# Side-chain changes in a minibinder against a Thiomicrorhabdus acyl-CoA-binding protein

The binder covers a mostly helical surface of the acyl-CoA-binding protein from Thiomicrorhabdus, where aliphatic and aromatic side chains lie among charged ones. All structures and binding outcomes described here come from computation rather than experiment.

Target sequence: MSTPEPQNLSEALELYNDLYALTSQTQGFPYAEECLLSALYRQATIGDCIGSRPSRKEYFERHKFDVWHELKGMPQEDAEVLFIQELMRVNQELTQTIETTAA

Starting design: NELAMVIFHLTVLLYVFHVLARMITERIESGKASPESVKRLKKRLRRLRRRIKKLEEFFEYILKTGKYEEYDEVMDSFDDDDDQ

Here is the predicted structure of the unmutated complex.
């Protein structure tokens, strides 16, 4: 049984939080995918990136910022759709992996 | 260690940009996006692919030479890249 696709950002955020909680019991949320999801969410809610680029030592924040910066000019509607699209991909990957290791 | 951090940053960024390019392509091909959204997404995809190519060339250069002095300049160039 597949997880139903969220119809809006609020439903998508609930799914994201569920996945984040689930992954905290194993390997943690995938680093690169969190960067992309963070950027899409910020673009959908805040808009174009603001603030100074984090230093090289703050590598996780820097990755998230650089991805967010790439989304500059993307309308909220497009960012929401892509956030949901990426979230479903990650959900499929994580659900498939968790079922395999839990067996 | 500074070289390793630059390599790590570019590795993750390239992966994410490739994922983003695939997502945009799938959205365009889905037929679900409006004509205006498709136009915006195609322009973004072209710019993103150009940025991926630039980063891959620079990444290869770093791997061959160990020189990363231009890293900040390469990353800063994205701000002004509105050309085709």
């Amino acid at each position: 049984m597949s997880t139903p696709e969220p119809q809006n950002l609020s439903e998508a955020l609930e799914l994201y939080n569920d996945l984040y909680a689930l992954t905290s019991q194993t390997q943690g949320f995938p680093y690169a995918e969190e960067c992309l999801l963070s950027a899409l969410y910020r673009q959908a809610t805040i808009g174009d990136c603001i603030g100074s680029r984090p230093s090289r030592k703050e590598y996780f924040e820097r990755h998230k910022f650089d991805v967010w910066h790439e989304l500059k000019g993307m309308p909220q509607e497009d960012a929401e759709v892509l956030f949901i699209q990426e979230l479903m991909r990650v959900n499929q990957e994580l659900t498939q992996t968790i079922e395999t290791t839990a067996a | 260690n500074e070289l390793a951090m630059v390599i790590f940053h570019l590795t993750v960024l390239l992966y994410v940009f490739h994922v983003l390019a695939r997502m945009i392509t799938e959205r365009i091909e889905s037929g679900k996006a409006s004509p205006e959204s498709v136009k915006r997404l195609k322009k973004r995809l072209r710019r993103l692919r150009r940025r991926i190519k630039k980063l891959e060339e620079f990444f290869e250069y770093i791997l061959k030479t160990g020189k990363y002095e231009e890293y900040d300049e390469v990353m800063d160039s994205f701000d002004d890249d509105d050309d085709q």

The 84-residue binder meets the target through its first helix (contacts at positions 2–27), second helix (37–51) and third helix (71–79). Each round mutates the best design so far, called the parent. Mutated residues belong to the binder, and the partners they touch belong to the target.

## Leucine 13 to phenylalanine, leucine 20 to isoleucine, isoleucine 24 to methionine

Leu13 rests on the target's Asp66 and Leu20 on Leu71, while Ile24 grazes Leu82. According to the prediction, the variant binds much like the parent, which is retained. Phe13 adds His63 and Val67, Ile20 adds Leu36, and Met24 reaches Met74, but contacts lost by the binder's Phe8 may offset these gains.

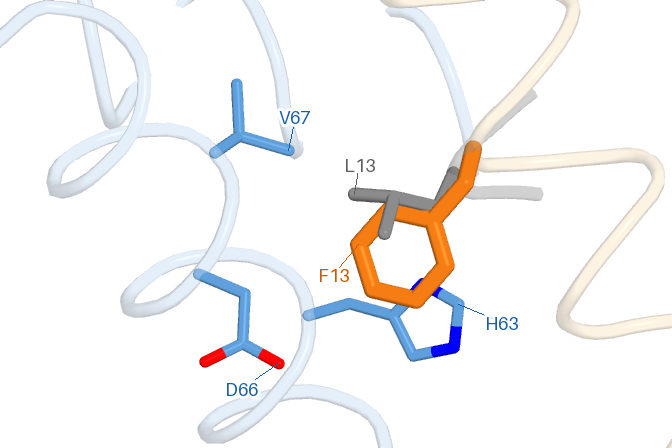
Leucine 13 to phenylalanine beside His63, Asp66 and Val67, with the old side chain gray, the new one orange and target residues blue. Dashes in these pictures mark polar contacts in a single prediction; the text counts only contacts that most of the models share.

## Valine 19 to tryptophan, methionine 23 to tyrosine, arginine 40 to phenylalanine

Val19 touches Leu36, Met23 lies against Leu82 and Glu86, and Arg40 pairs with Asp78. Predicted binding goes down, so the parent stays. Trp19 and Tyr23 find hydrogen bonds, but Phe40 has no stable partner and the binder shifts, perhaps to accommodate the bulky rings.

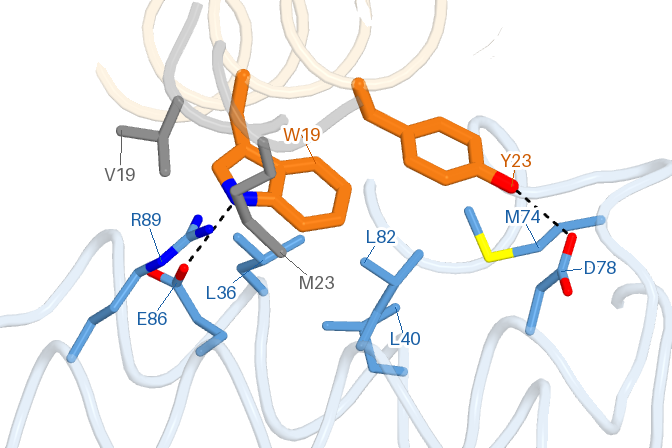
Valine 19 to tryptophan and methionine 23 to tyrosine near Leu36, Asp78, Leu82 and Glu86.

## Valine 12 to isoleucine, tyrosine 15 to asparagine, aspartate 79 to serine

Val12 sits against Tyr31, Ala32 and His63; Tyr15 hydrogen-bonds to Glu33, and Asp79 to His69. Modelled binding holds steady, and the parent is kept. Ile12 loses His63 and both hydrogen bonds disappear, suggesting that neither is essential.

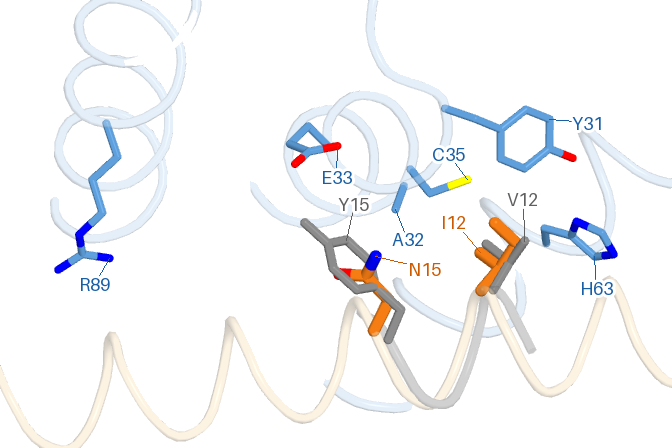
Valine 12 to isoleucine and tyrosine 15 to asparagine near Tyr31, Ala32, Glu33 and His63.

## Phenylalanine 8 to aspartate, tyrosine 15 to asparagine, arginine 27 to glutamate

Phe8 nestles among Tyr31, Tyr59 and His63, Tyr15 covers Ala32 and Glu33, and Arg27 touches Val81. With these substitutions the design is predicted to be a weaker binder and is dropped. Asp8 keeps only Tyr59, while Glu27 hydrogen-bonds to Gln85. Since Asn15 was tolerated before, the lost ring or the added negative charge near an acidic surface is the likelier cause.

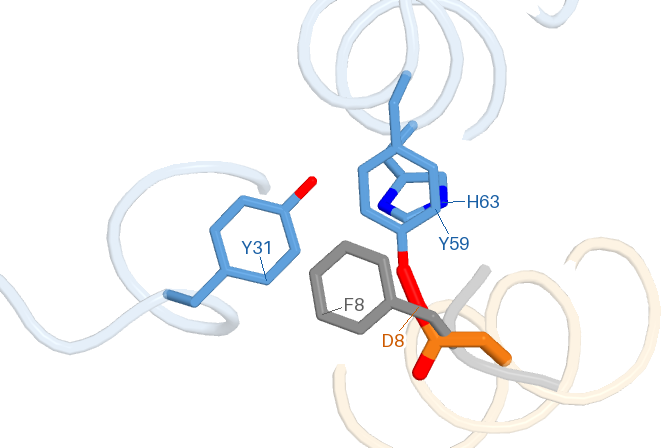
Phenylalanine 8 to aspartate beside Tyr31, Tyr59 and His63.

## Tyrosine 15 to histidine, leucine 20 to phenylalanine, glutamate 26 to alanine

Tyr15 hydrogen-bonds to Glu33 and Glu26 to Gln85, while Leu20 contacts Leu71. For predicted binding, the combination is detrimental, and the parent remains. Both hydrogen bonds vanish, and Phe20's added contacts with Glu70 and Met74 apparently fail to compensate.

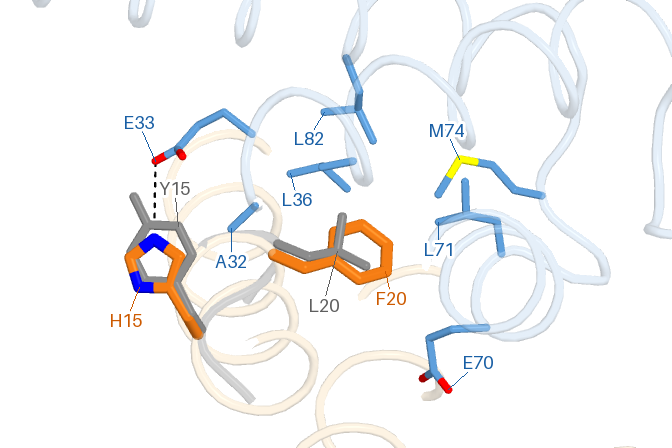
Tyrosine 15 to histidine and leucine 20 to phenylalanine near Ala32, Glu33, Leu71 and Met74.

## Histidine 9 to phenylalanine, methionine 23 to arginine, arginine 47 to lysine

His9 hydrogen-bonds to Asp66, Met23 contacts Leu82 and Glu86, and Arg47 brushes Glu70. The computed verdict is unchanged binding, leaving the parent in place. Phe9 loses Asp66 and Lys47 remains marginal. Arg23 forms a salt bridge with Glu86 but approaches the target's Arg89, so attraction and repulsion may cancel.

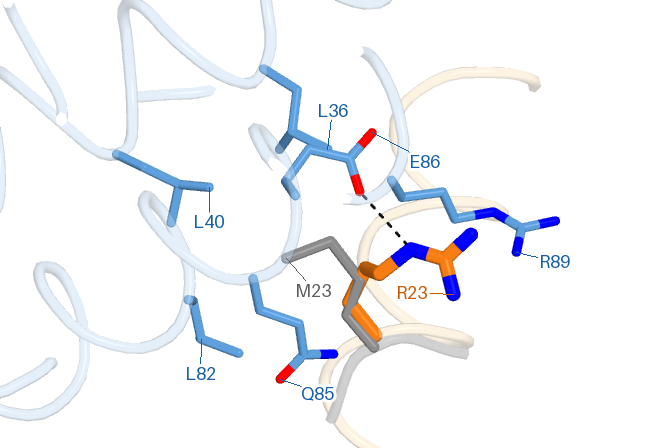
Methionine 23 to arginine near Leu82, Gln85, Glu86 and Arg89.

## Histidine 9 to glutamine, methionine 23 to serine, arginine 40 to isoleucine

His9 contacts Arg62, His63 and Asp66, Met23 covers Leu82 and Glu86, and Arg40 bridges to Asp78. The variant is predicted to bind about as well as the parent, which stands. Gln9 retains His63, Ser23 hydrogen-bonds to Glu86, and Ile40 touches only Pro75, suggesting that the salt bridge is dispensable.

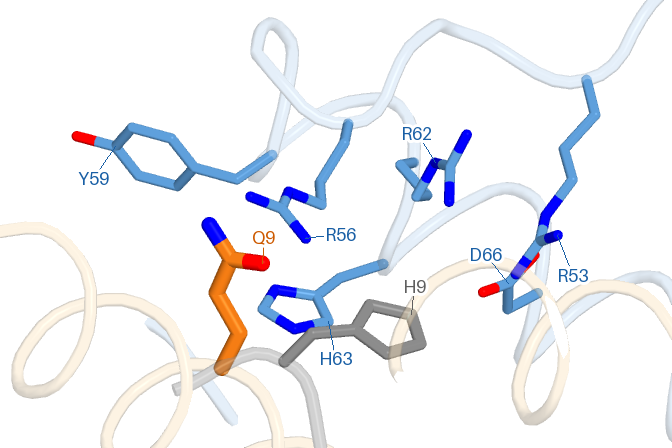
Histidine 9 to glutamine near Tyr59, Arg62, His63 and Asp66.

## Valine 19 to leucine, isoleucine 24 to tyrosine, arginine 27 to methionine

Val19 meets Leu36, Ile24 skims Leu82, and Arg27 leans on Val81. Expected binding stays put, as does the parent. Leu19 adds Arg89, Tyr24 spans Met74 and Leu82, and Met27 keeps Val81; the extra packing brings no evident benefit.

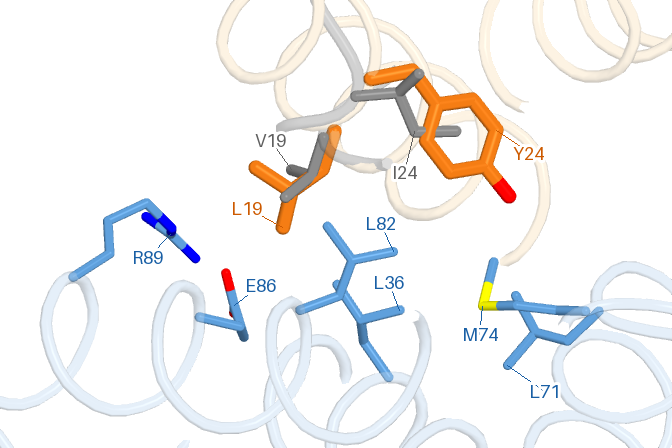
Valine 19 to leucine and isoleucine 24 to tyrosine near Leu36, Met74, Leu82 and Arg89.

## Isoleucine 24 to valine, leucine 41 to valine, arginine 47 to glycine

These residues only graze the target: Ile24 at Leu82, Leu41 at Asp78, and Arg47 at Glu70 and Lys72. Modelled binding deteriorates, and the variant is discarded. No replacement holds a contact, and the binder shifts. Smaller side chains and a helix-destabilizing glycine may loosen its fold.

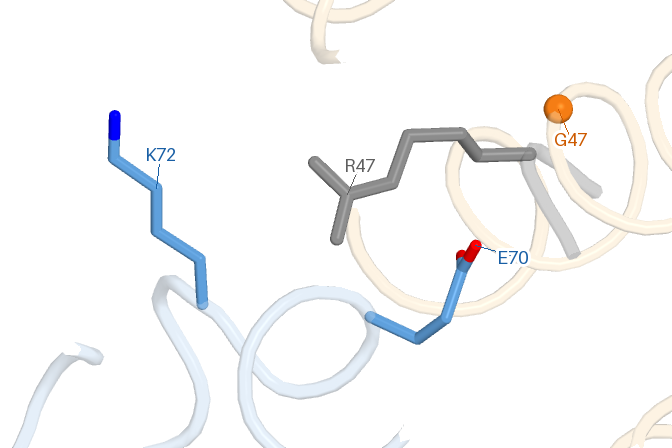
Arginine 47 to glycine near Glu70 and Lys72.

## Methionine 23 to histidine, arginine 40 to lysine, arginine 44 to isoleucine

Met23 contacts Leu82, Gln85 and Glu86, Arg40 pairs with Asp78, and Arg44 hydrogen-bonds to the target backbone from Glu70 to Lys72. These mutations yield a binder predicted to be stronger, which becomes the parent. His23 hydrogen-bonds to Gln85 and Glu86 while retaining Leu82, Lys40 keeps Pro75, and Ile44 lies on Gly73 and Met74. A neutral polar ring may suit this mixed patch, and a hydrophobic group the methionine, although the contributions cannot be separated.

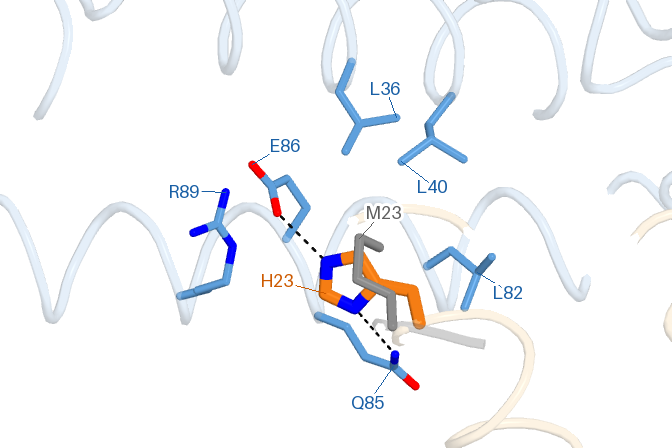
Methionine 23 to histidine near Leu82, Gln85 and Glu86.

## Glutamate 2 to arginine, leucine 13 to arginine, leucine 48 to phenylalanine

Glu2 pairs with Arg56, Leu13 touches His63 and Asp66, and Leu48 meets Glu70. For predicted binding the set is neutral, so it is not adopted. Arg13 bridges to Asp66 and Glu70, possibly balancing the pairing lost by Arg2, while Phe48 keeps Glu70.

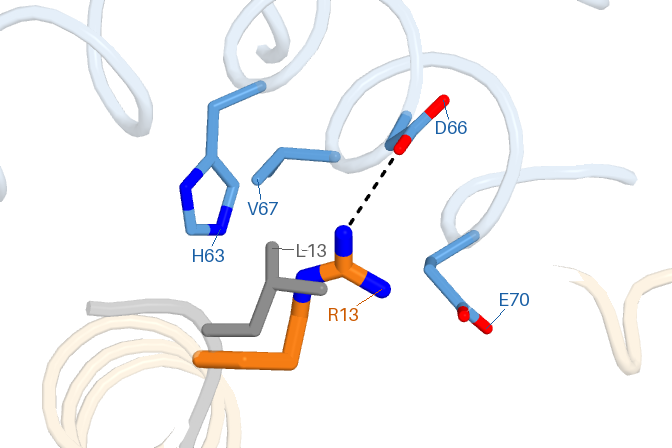
Leucine 13 to arginine near His63, Asp66 and Glu70.

## Histidine 9 to lysine, serine 37 to glutamine, leucine 41 to valine

His9 hydrogen-bonds to Asp66 and Ser37 to Asp78, while Leu41 contacts Met74 and Asp78. The modelled verdict is no real change, and the parent continues. Lys9 trades Asp66 for Tyr59, Gln37 bonds to Glu77, and Val41 loses Met74; these positions seem tolerant.

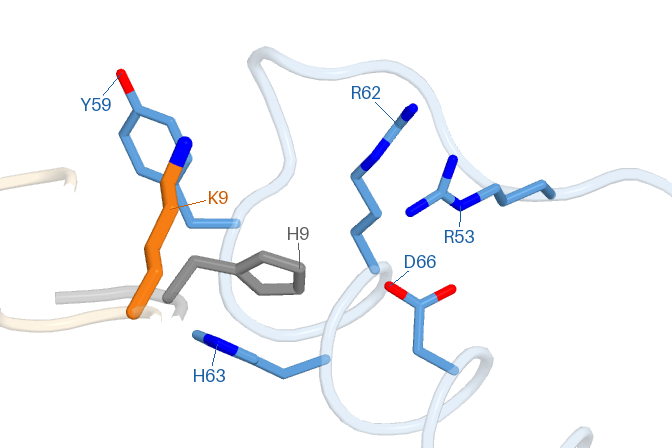
Histidine 9 to lysine near Tyr59, His63 and Asp66.

## Leucine 13 to phenylalanine, arginine 47 to lysine, aspartate 79 to alanine

Leu13 rests on His63 and Asp66, Arg47 now engages Glu70 and Lys72, and Asp79 hydrogen-bonds to His69. According to the prediction, this variant binds better than the parent and replaces it. Phe13 adds Val67, Lys47 keeps the Glu70 salt bridge, and Ala79 scarcely reaches His69. The binder's Phe8 also regains Tyr59. Phe13 and Lys47 each appeared in neutral rounds earlier, so the gain may depend on context or on removing an acid.

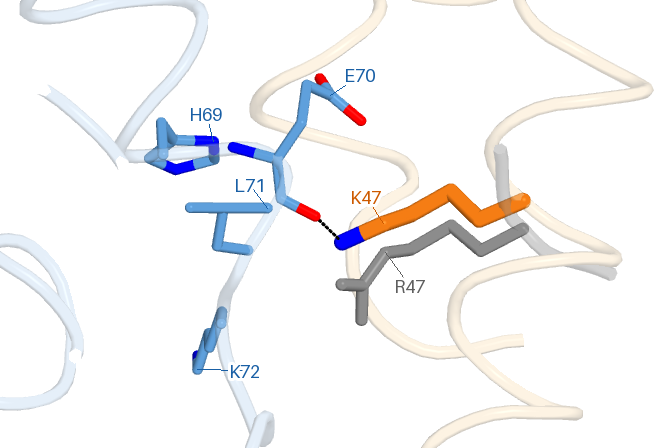
Arginine 47 to lysine beside Glu70 and Lys72.

## Histidine 9 to phenylalanine, tyrosine 15 to lysine, aspartate 72 to glutamate

His9 contacts Tyr59 and His63, Tyr15 hydrogen-bonds to Glu33 and Arg89, and Asp72 pairs with Arg56. Predicted binding stays level, and the parent is retained. Phe9 preserves the packing, Lys15 pairs with Glu33, and Glu72 adds Arg62. Repulsion between Lys15 and the target's Arg89 may offset these salt bridges.

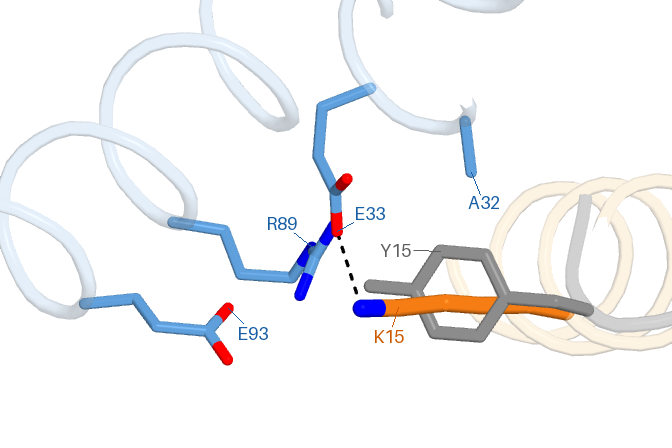
Tyrosine 15 to lysine near Ala32, Glu33 and Arg89.

## Phenylalanine 17 to tyrosine, arginine 27 to methionine, aspartate 72 to glutamate

Phe17 lies on Glu70, Arg27 now bridges to Asp78 while covering Val81 and Leu82, and Asp72 pairs with Arg56. Computed binding deteriorates sharply, and the variant is rejected. Tyr17 has no stable partner, and Met27 merely brushes Asp78. Glu72 was tolerated before, as was Met27 in an earlier parent, so suspicion falls on the added hydroxyl or on losing Arg27's newer contacts.

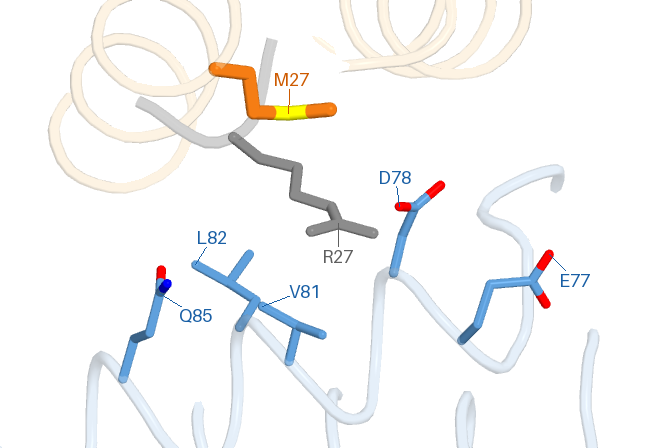
Arginine 27 to methionine near Asp78, Val81 and Leu82.

## Valine 19 to arginine, arginine 27 to tyrosine, aspartate 72 to glutamate

Val19 touches Leu36 and Arg89, Arg27 spans Asp78, Val81 and Leu82, and Asp72 pairs with Arg56. The resulting design is expected to bind like the parent, which is kept. Arg19 retains its packing despite the like charge of Arg89, and Glu72 again adds Arg62. Tyr27 hydrogen-bonds to Asp78 and covers Val81 and Leu82, apparently standing in for arginine.

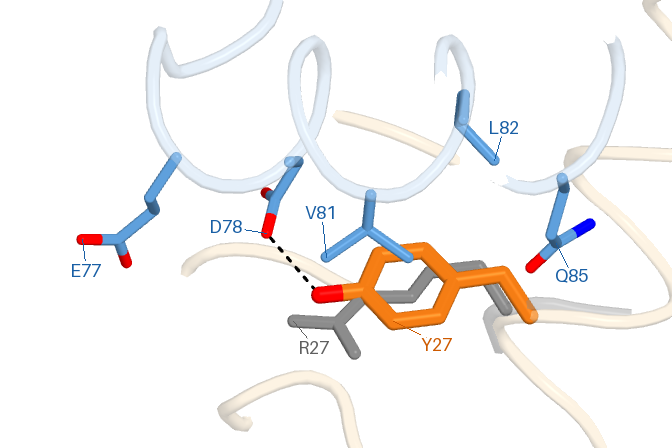
Arginine 27 to tyrosine near Asp78, Val81 and Leu82.

## Phenylalanine 13 to valine, leucine 48 to tyrosine, aspartate 72 to alanine

Phe13 covers His63, Asp66 and Val67, Leu48 grazes Glu70, and Asp72 bridges to Arg56. For predicted binding, these mutations are strongly detrimental, and the parent stands. Tyr48 hydrogen-bonds to the Glu70 backbone, but Val13 and Ala72 lose contact, probably because both are too short and alanine lacks the charge.

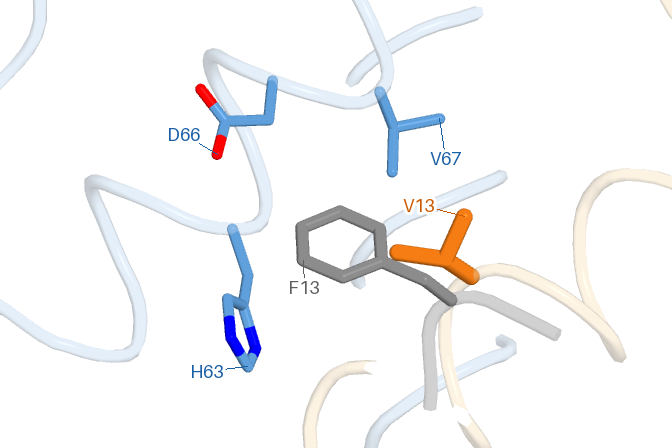
Phenylalanine 13 to valine near His63, Asp66 and Val67.

## The final design and the target's preferences

The best design carries Phe13, His23, Lys40, Ile44, Lys47 and Ala79. It has a confidently modelled interface and is predicted to bind far better than the starting design.

Final sequence: NELAMVIFHLTVFLYVFHVLARHITERIESGKASPESVKKLKKILRKLRRRIKKLEEFFEYILKTGKYEEYDEVMDSFADDDDQ

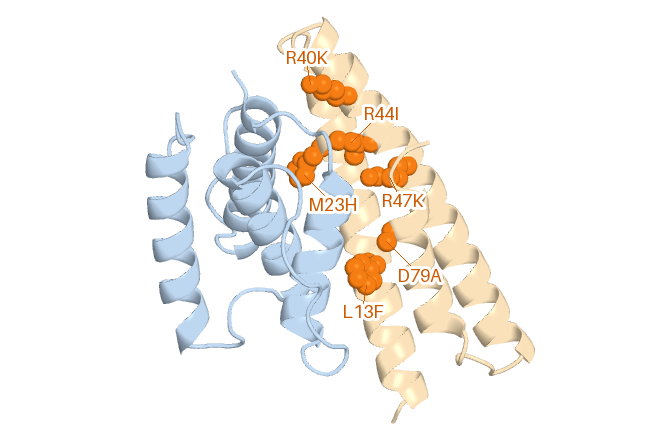
The final complex, with the target pale blue, the binder pale orange and side chains that differ from the start as orange spheres.

The predictions favor a hydrophobic stripe along the binder's first helix. Phe8 and Val12 meet the target's Tyr31 and His63, a large residue at 13 reaches His63 and Asp66, Phe17 lies on Glu70, and aliphatic residues at 16, 19 and 20 cover Leu36. Farther along, they favor histidine at 23 for Gln85 and Glu86, arginine or tyrosine at 27 for Asp78, and isoleucine at 44 for Met74. Basic residues at 47 and 51 complement the target's Glu70, and an acid at 72 complements its Arg56. Binder positions 9, 15 and 40 appear more permissive.

The predictions argue against acids at 8 and 27, tyrosine at 17, bulky rings at both 19 and 23, glycine at 47, and short side chains at 13 and 72. Because mutations always came in groups, each of these preferences remains an inference.